# Shaping a nanobody interface against a winged helix-turn-helix regulator

The starting design was a nanobody modelled against a winged helix-turn-helix transcriptional regulator from Actinomycetota.

Target sequence: MTDDALERVGTALADPTRRRILLVLLDRGAYPAELADALGAGRTNISNHLACLRGCGLVRATREGRQVRYELSSPRLAHALADLIDLELEVEQHHNDLDGRG

Starting nanobody: EVKLVESGGGLVQPGGSLRLSCAASGSGIRLLNMGWYRQTPGKQRDLVADILLIGIINYGDSVKGRFTISRDNTKNTVYLQMNSLKPEDTAVYYCYGKRDPYVEYWGQGTQVTVSS

Backbone model:
């Protein structure tokens, strides 16, 4: 499977909540409670998304007593996400009108 | 490369206001987090406020309610409106930006002095 990593990353990034989690973690490591608070989301919802991100290899968890701290899994991933954010995509004005209304 | 250029510091009386701005120059790079730290002699830099590209804001406890951070993502510029200034706000204020946890940028600092 030459594109398995791309599929995992693509699936992870498709969800808005997972994208927002990754953007917070790109800035700094965080506990699930902090993510839930910052994103205005339920704790179970955040925990489920973190489990997905961990399973895909995008985040790692470190036990700190009773709390678990999450962070991006590697510097290479951090640079890749930053590069994706830096993209200047020129979306055609009528793109959704042509493709989605058909 | 990214360079951060601060402006807006100075001397102000207690109860007064100042507005700091910091522009990030550098081709094609957006900063995930931009904000401000401040430092008094002999102490570590303390977070004043930061704001993520997606609009999530954090304030230091001592400035919450008095300071307001904002950013203009099209200009790569962050602003700090400082109201109800107190003598204890006197410090060098450093603009700060992160591309990711491993790439950070710092401005040269601007002096804010609150004194009668």
């Amino acid at each position: 499977m030459t594109d398995d990593a791309l599929e995992r990353v693509g699936t992870a990034l498709a969800d808005p909540t997972r994208r927002r989690i990754l953007l917070v973690l790109l800035d700094r490591g965080a506990y699930p409670a902090e993510l839930a608070d910052a994103l205005g989301a339920g704790r179970t919802n955040i925990s489920n998304h973190l489990a997905c991100l961990r399973g895909c290899g995008l985040v790692r968890a470190t036990r700190e007593g009773r709390q678990v701290r999450y962070e991006l899994s590697s510097p290479r991933l951090a640079h890749a996400l930053a590069d994706l954010i830096d993209l200047e995509l020129e979306v055609e004005q009528h793109h959704n009108d042509l493709d989605g209304r058909g | 490369e990214v360079k951060l250029v601060e402006s807006g510091g100075g001397l102000v009386q207690p109860g007064g206001s100042l507005r700091l701005s910091c522009a990030a120059s550098g081709s094609g790079i957006r900063l995930l987090n931009m904000g401000w730290y401040r430092q008094t002699p002999g102490k570590q830099r303390d977070l004043v406020a930061d704001i993520l590209l997606i609009g999530i804001i954090n304030y230091g406890d001592s400035v919450k309610g008095r300071f307001t951070i904002s950013r203009d993502n099209t200009k790569n510029t962050v602003y700090l409106q400082m109201n109800s200034l107190k003598p204890e706000d006197t410090a060098v204020y450093y603009c700060y930006g992160k591309r990711d946890p491993y790439v950070e940028y710092w401005g040269q600092g601007t002096q804010v002095t609150v004194s009668s």

Residues are numbered sequentially along each chain, not by an antibody scheme. All three binding loops rested on a mostly helical surface. In CDR1, Arg30 reached target Ile85 and Asp86, while Leu32 and Asn33 met target Asp27. CDR2 lay against target Leu23, Val24 and Ala38. In CDR3, Lys98 paired with target Asp27, Arg99 paired with target Asp83 and Asp86, and the next three residues covered target Leu26, Pro75, Ala78 and His79.

Structures and outcomes alike were computed rather than measured, by comparing predicted interfaces. Each candidate was built on, and judged against, the best design so far, called the baseline.

## 1. Position 100

The first candidate put threonine in place of Asp100, a CDR3 residue that touched target Leu26 and Ala78 and hydrogen-bonded to His79. The replacement was predicted to be harmless but no help, so the baseline stood. Threonine kept only the Ala78 contact. Shedding a negative charge near an acidic target may have offset the losses.

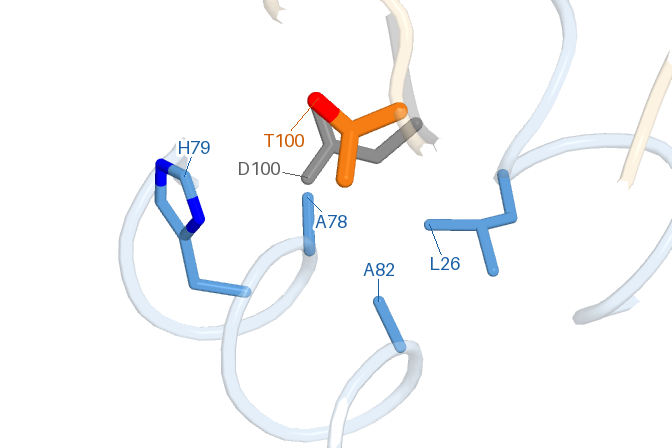
Threonine (orange) in place of binder Asp100 (gray), with target Leu26, Ala78 and His79 in blue. In every panel, a dashed line is a polar contact in that particular model; a bond that most other predictions lack is treated as absent in the text.

## 2. Positions 29, 100 and 101

Threonine went in place of Ile29, asparagine in place of Asp100 and isoleucine in place of Pro101. Ile29, in CDR1, had grazed target Asp86; the other two lay against target Leu26, with Asp100 also bonded to His79. This candidate ranked higher and became the baseline.

Asn100 kept the hydrogen bond without the charge. Ile101 touched target Asp27 and Arg28 and made a backbone-to-backbone hydrogen bond with Leu26. Either change could have helped, but neither was isolated.

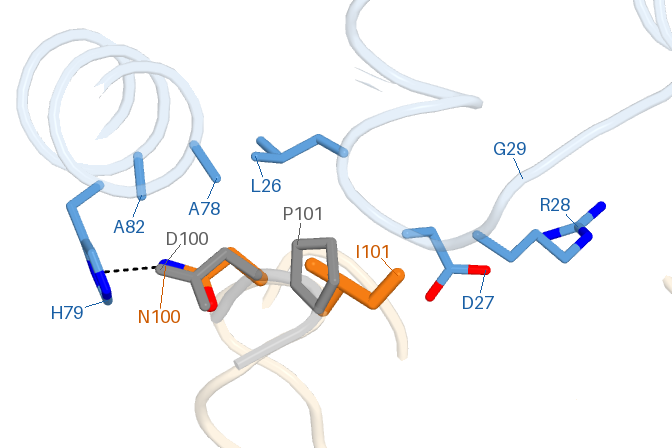
Asparagine and isoleucine in place of binder Asp100 and Pro101, near target Leu26, Asp27, Arg28 and His79.

## 3. Position 101

Valine was tried in place of Ile101, whose side chain rested on target Asp27 and Arg28. Predicted binding was essentially unchanged, and isoleucine stayed. Valine lost Arg28 but retained Asp27 and the backbone bond to target Leu26, suggesting that the extra carbon contributed little.

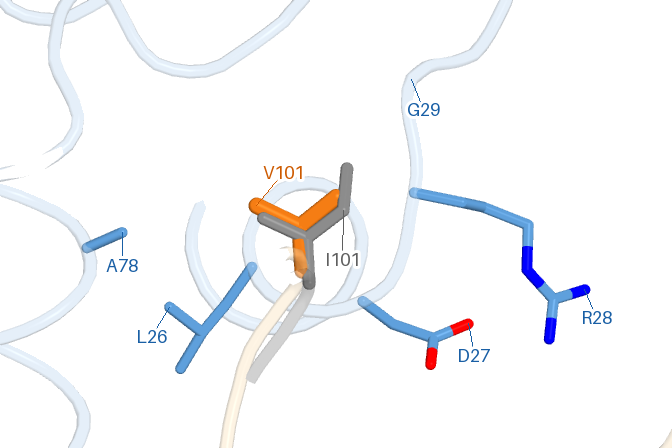
Valine in place of binder Ile101, beside target Leu26, Asp27 and Arg28.

## 4. Positions 30, 52 and 98

This candidate carried serine in place of Arg30, arginine in place of Leu52 and glutamine in place of Lys98. Arg30 had contacted target Ile85 and Asp86, Leu52 in CDR2 had covered target Val24 and Asp27, and Lys98 had formed a salt bridge with that aspartate. It ranked far lower and was discarded.

No reliable pose emerged, so the new contacts were unknown. Losing two positive charges near target acids, or forcing a charge against Val24, could have been responsible.

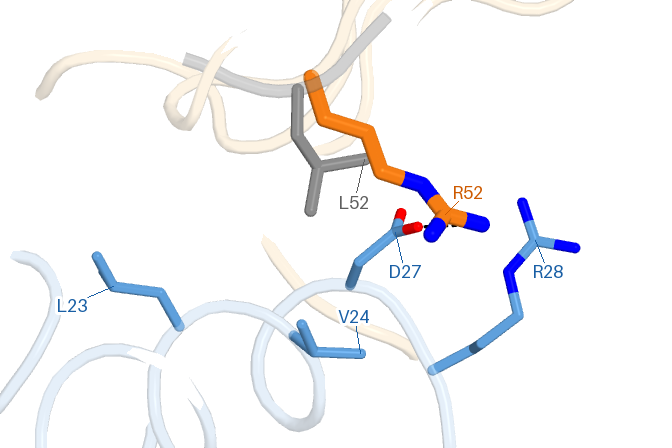
Arginine in place of binder Leu52, with target Leu23, Val24, Asp27 and Arg28.

## 5. Positions 28, 101 and 102

Alanine went in place of Gly28, leucine in place of Ile101 and arginine in place of Tyr102. Gly28, in CDR1, had brushed target Asp86, Ile101 had bonded to the backbone of target Leu26, and Tyr102 had lain on target Pro75 and Ala78. The result was a poorer predicted binder and was dropped.

Ala28 found no steady partner, Leu101 touched target Leu26 and Ala78 without the backbone bond, and Arg102 scarcely reached target His79. Binder Asn100 also lost its hydrogen bond. A loosened CDR3 was a plausible cause.

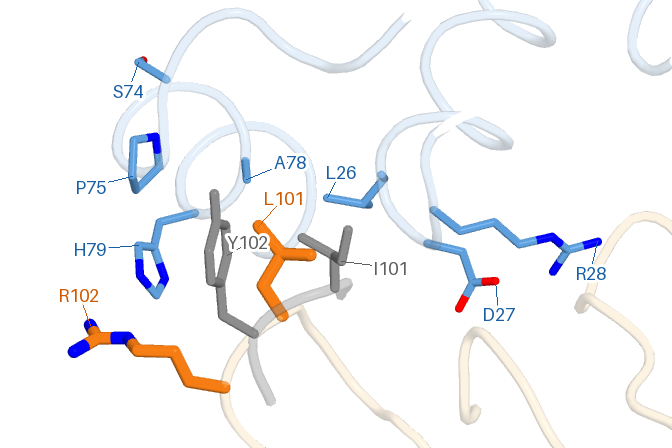
Leucine and arginine in place of binder Ile101 and Tyr102, near target Leu26, Pro75, Ala78 and His79.

## 6. Position 33

Lysine was put in place of Asn33, which hydrogen-bonded from CDR1 to target Asp27. The candidate was predicted to bind better and became the baseline. Lys33 formed a salt bridge with Asp27, joining binder Lys98 there. The added charge pairing probably outweighed binder Leu52's lost contact with the same aspartate.

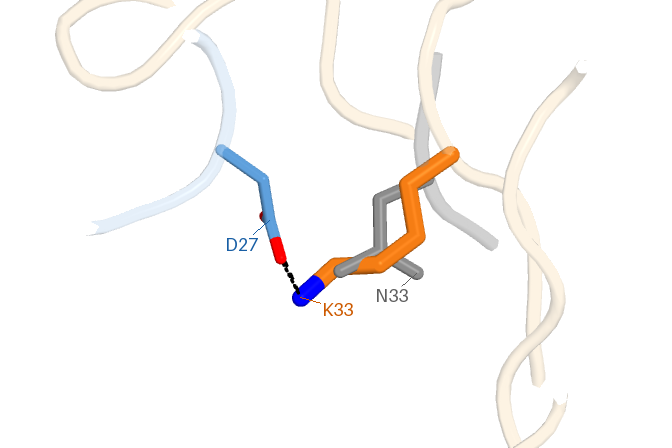
Lysine in place of binder Asn33, beside target Asp27.

## 7. Positions 30 and 101

Next came tyrosine in place of Arg30 and arginine in place of Ile101. In this baseline, Arg30 made hydrogen bonds along target Ile85 to Leu87 and paired with Glu88, while Ile101 met target Leu26 and Asp27. Predicted binding was far weaker, and neither replacement was kept.

Tyr30 only skimmed target Ile85 and Asp86. Arg101 preserved the backbone bond and gained a salt bridge to target Glu71, making the loss of Arg30 the likelier cause, though an unproven one.

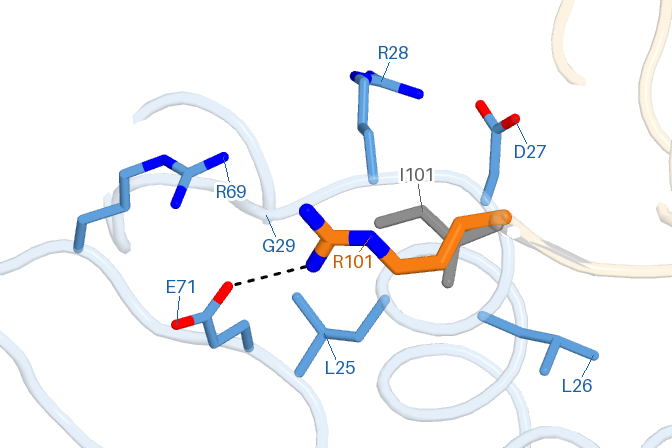
Arginine in place of binder Ile101, with target Leu26, Asp27 and Glu71.

## 8. Position 102

Tryptophan was tried in place of Tyr102, whose ring lay against target Pro75, Ala78 and His79. The replacement was predicted to be harmful, so tyrosine remained. Tryptophan lost Pro75, and binder Asn100 lost its hydrogen bond to His79. The larger ring apparently fitted this patch less well and disturbed a neighbour.

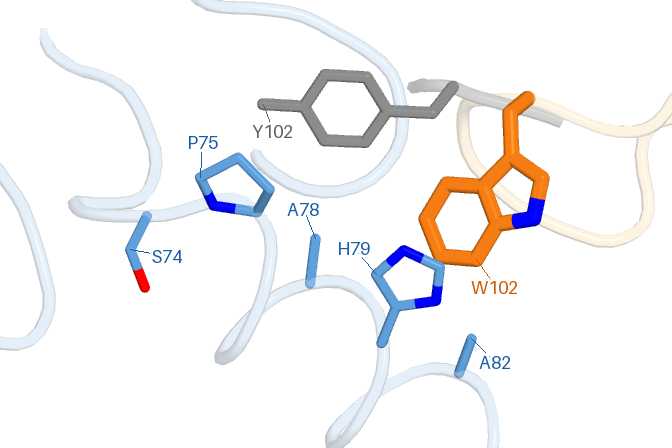
Tryptophan in place of binder Tyr102, near target Pro75, Ala78 and His79.

## 9. Position 28

Aspartate went in place of binder Gly28, which had only marginal contact with target Asp86. This candidate was predicted to bind far worse and was set aside.

The new carboxylate sat near target Glu88, and the pose shifted. Some packing was gained elsewhere, but binder Arg30 lost its backbone bond to target Asp86, and binder Leu32 left target Leu23 and Asp27. Repulsion between like charges probably displaced the loop.

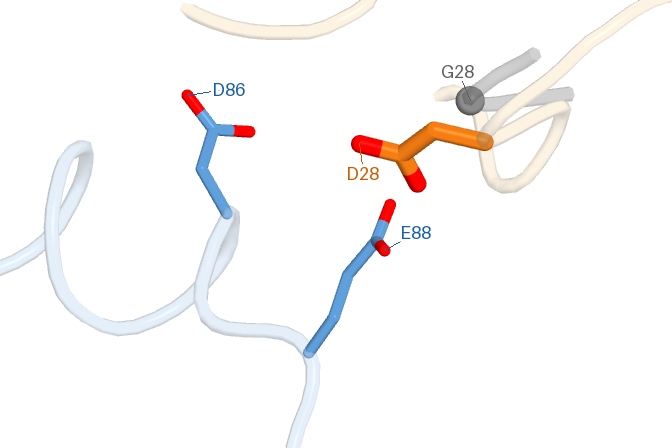
Aspartate in place of binder Gly28, near target Asp86 and Glu88, with the old binder overlaid on the new pose.

## 10. Positions 32 and 101

Valine went in place of Leu32, and proline in place of Ile101. Leu32 had touched target Leu23, Leu26 and Asp27, and Ile101 had met the latter two. The pair was predicted to be helpful and entered the baseline.

Val32 kept target Leu26 and Asp27, while Pro101 rested on Leu26 without the backbone bond. Binder Leu52 regained target Asp27 and binder Asn100 reached target Ala78, although contacts from binder Ile54 to target Arg20 and from binder Tyr102 to target His79 disappeared. These exchanges did not clearly explain the gain.

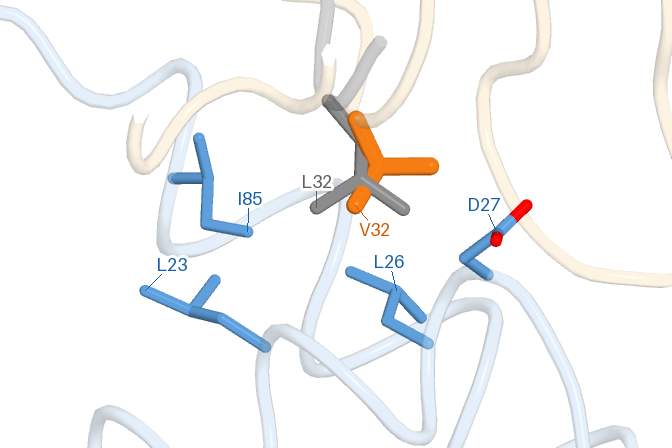
Valine in place of binder Leu32, with target Leu23, Leu26, Asp27 and Ile85.

## 11. Positions 99 and 102

This candidate had leucine in place of Arg99 and phenylalanine in place of Tyr102. Arg99 had lain across target Ala82 and paired with Asp83 and Asp86; Tyr102 had covered target Pro75 and Ala78. It was a much poorer predicted binder, and the baseline held.

Both new residues preserved the packing, but Arg99's salt bridges vanished, as did the one from binder Arg30 to target Glu88. Lost charge pairing seemed a likelier explanation than the missing hydroxyl.

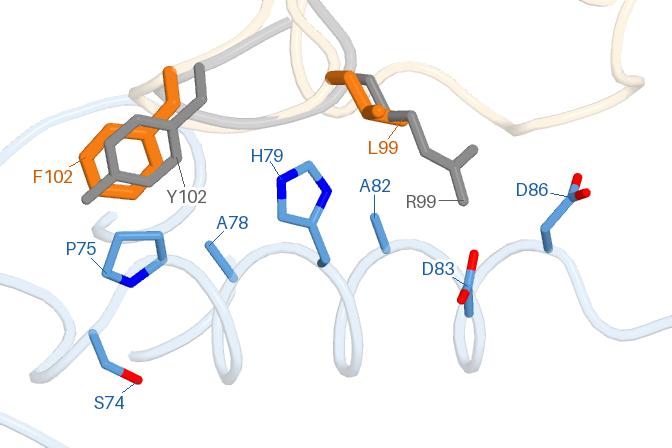
Leucine and phenylalanine in place of binder Arg99 and Tyr102, near target Pro75, Ala78, Ala82, Asp83 and Asp86.

## 12. Positions 29 and 98

Aspartate was put in place of Thr29, which grazed target Asp86, and histidine in place of Lys98, which held both the backbone and carboxylate of target Asp27. The candidate ranked lower and was not retained.

Asp29 stayed peripheral, and His98 hydrogen-bonded to target Asp27 without a salt bridge. Binder Arg30 lost its backbone bond, and binder Val32 left Asp27. Both replacements made the binder less positive, which probably suited this acidic surface poorly.

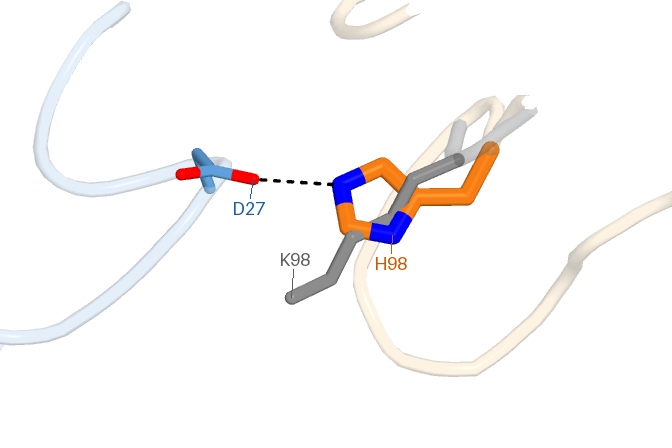
Histidine in place of binder Lys98, beside target Asp27.

## 13. Positions 30 and 99

Alanine went in place of Arg30, the partner of target Glu88, and methionine in place of Arg99, the partner of target Asp83 and Asp86. Predicted binding was much weaker, so both arginines stayed.

The packing and position 30's backbone bond survived, and binder Gly28 even gained a bond to target Asp86. That pointed to the missing salt bridges, without showing which mattered most.

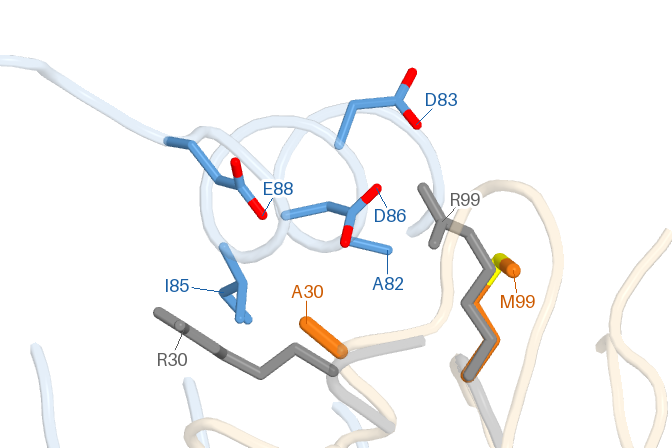
Alanine and methionine in place of binder Arg30 and Arg99, with target Asp83, Ile85, Asp86 and Glu88.

## 14. Positions 33, 100 and 102

Here phenylalanine stood in place of Lys33, aspartate in place of Asn100 and proline in place of Tyr102. The old residues' target partners included Asp27, His79 and Pro75, respectively. The combination was predicted to be very harmful and was dropped.

The binder could not be placed with confidence. A lost salt bridge, an added negative charge and a constrained loop stripped of its aromatic ring were all possible causes.

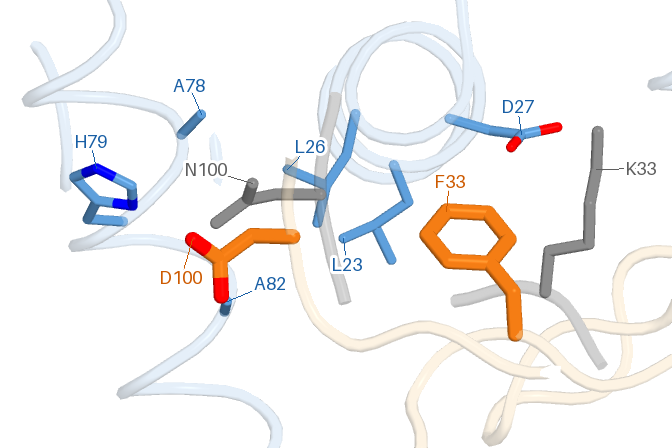
Phenylalanine and aspartate in place of binder Lys33 and Asn100, with target Leu26, Asp27 and His79.

## 15. Positions 29 and 100

Arginine was tried in place of Thr29, at the edge of target Asp86, with glycine in place of Asn100, which contacted target Leu26, Ala78 and His79. This candidate was predicted to bind worse, leaving the baseline unchanged.

Arg29 made a backbone bond to target Asp86 and paired with Glu88, but binder Arg30 lost that same pairing. Gly100 hardly reached target Leu26, though binder Pro101 picked up target Ala78. A merely relocated salt bridge probably could not repay the loss of asparagine's contacts.

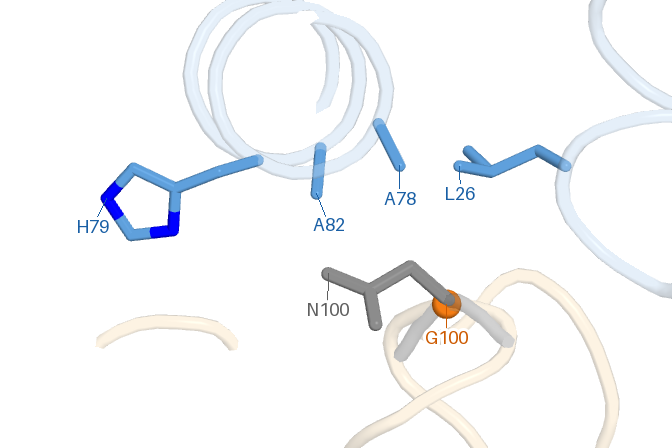
Glycine in place of binder Asn100, near target Leu26, Ala78 and His79.

## 16. Positions 30 and 100

Glutamine went in place of Arg30, which paired with target Glu88, and phenylalanine in place of Asn100, which hydrogen-bonded to target His79. The candidate ranked far lower and was not carried forward.

Gln30 kept the backbone bond but made no salt bridge. Phe100 pressed against target Leu26, His79 and Ala82 without a hydrogen bond, and binder Tyr102 left target Ala78. Nonpolar bulk apparently did not make up for the lost polar interactions.

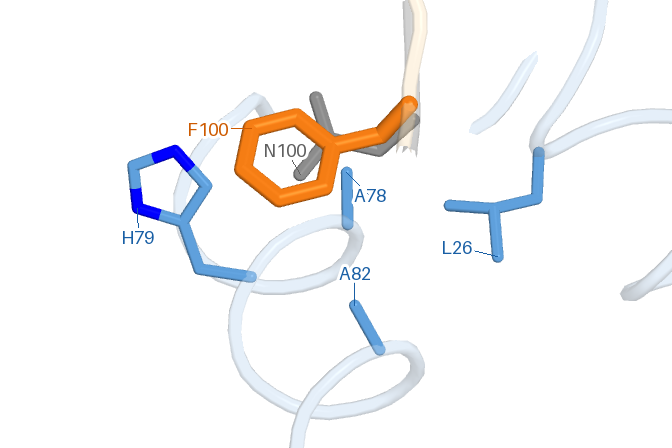
Phenylalanine in place of binder Asn100, with target Leu26, Ala78, His79 and Ala82.

## The resulting design and its lessons

Candidate 10 was the best overall, ranking far higher than the start, with a confidently predicted interface. It carried threonine in place of Ile29, valine in place of Leu32, lysine in place of Asn33 and asparagine in place of Asp100; position 101 had returned to proline.

Final nanobody: EVKLVESGGGLVQPGGSLRLSCAASGSGTRLVKMGWYRQTPGKQRDLVADILLIGIINYGDSVKGRFTISRDNTKNTVYLQMNSLKPEDTAVYYCYGKRNPYVEYWGQGTQVTVSS

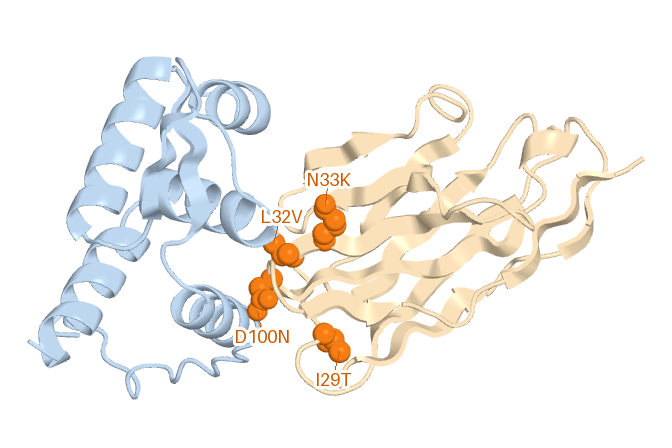
The final complex, with the target pale blue, the binder pale orange and side chains that differ from the start as orange spheres.

Above all, the predictions favored positive side chains facing the target's acids: binder Lys33 and Lys98 at target Asp27, binder Arg99 at target Asp83 and Asp86, and binder Arg30 at target Glu88. Only Lys33 was tested alone, but every candidate that removed one of these ranked lower.

On the patch formed by target Leu26, Pro75, Ala78 and His79, they favored a small, neutral hydrogen-bonding residue at binder position 100 and a tyrosine-sized ring at 102. Compact nonpolar residues suited binder positions 32 and 101, while Leu52, Leu53, Ile54 and Ile56 in CDR2 supplied packing that was little tested. The predictions argued against an acidic residue near target Glu88, a bulkier ring at binder position 102, and giving up salt bridges even where the packing survived.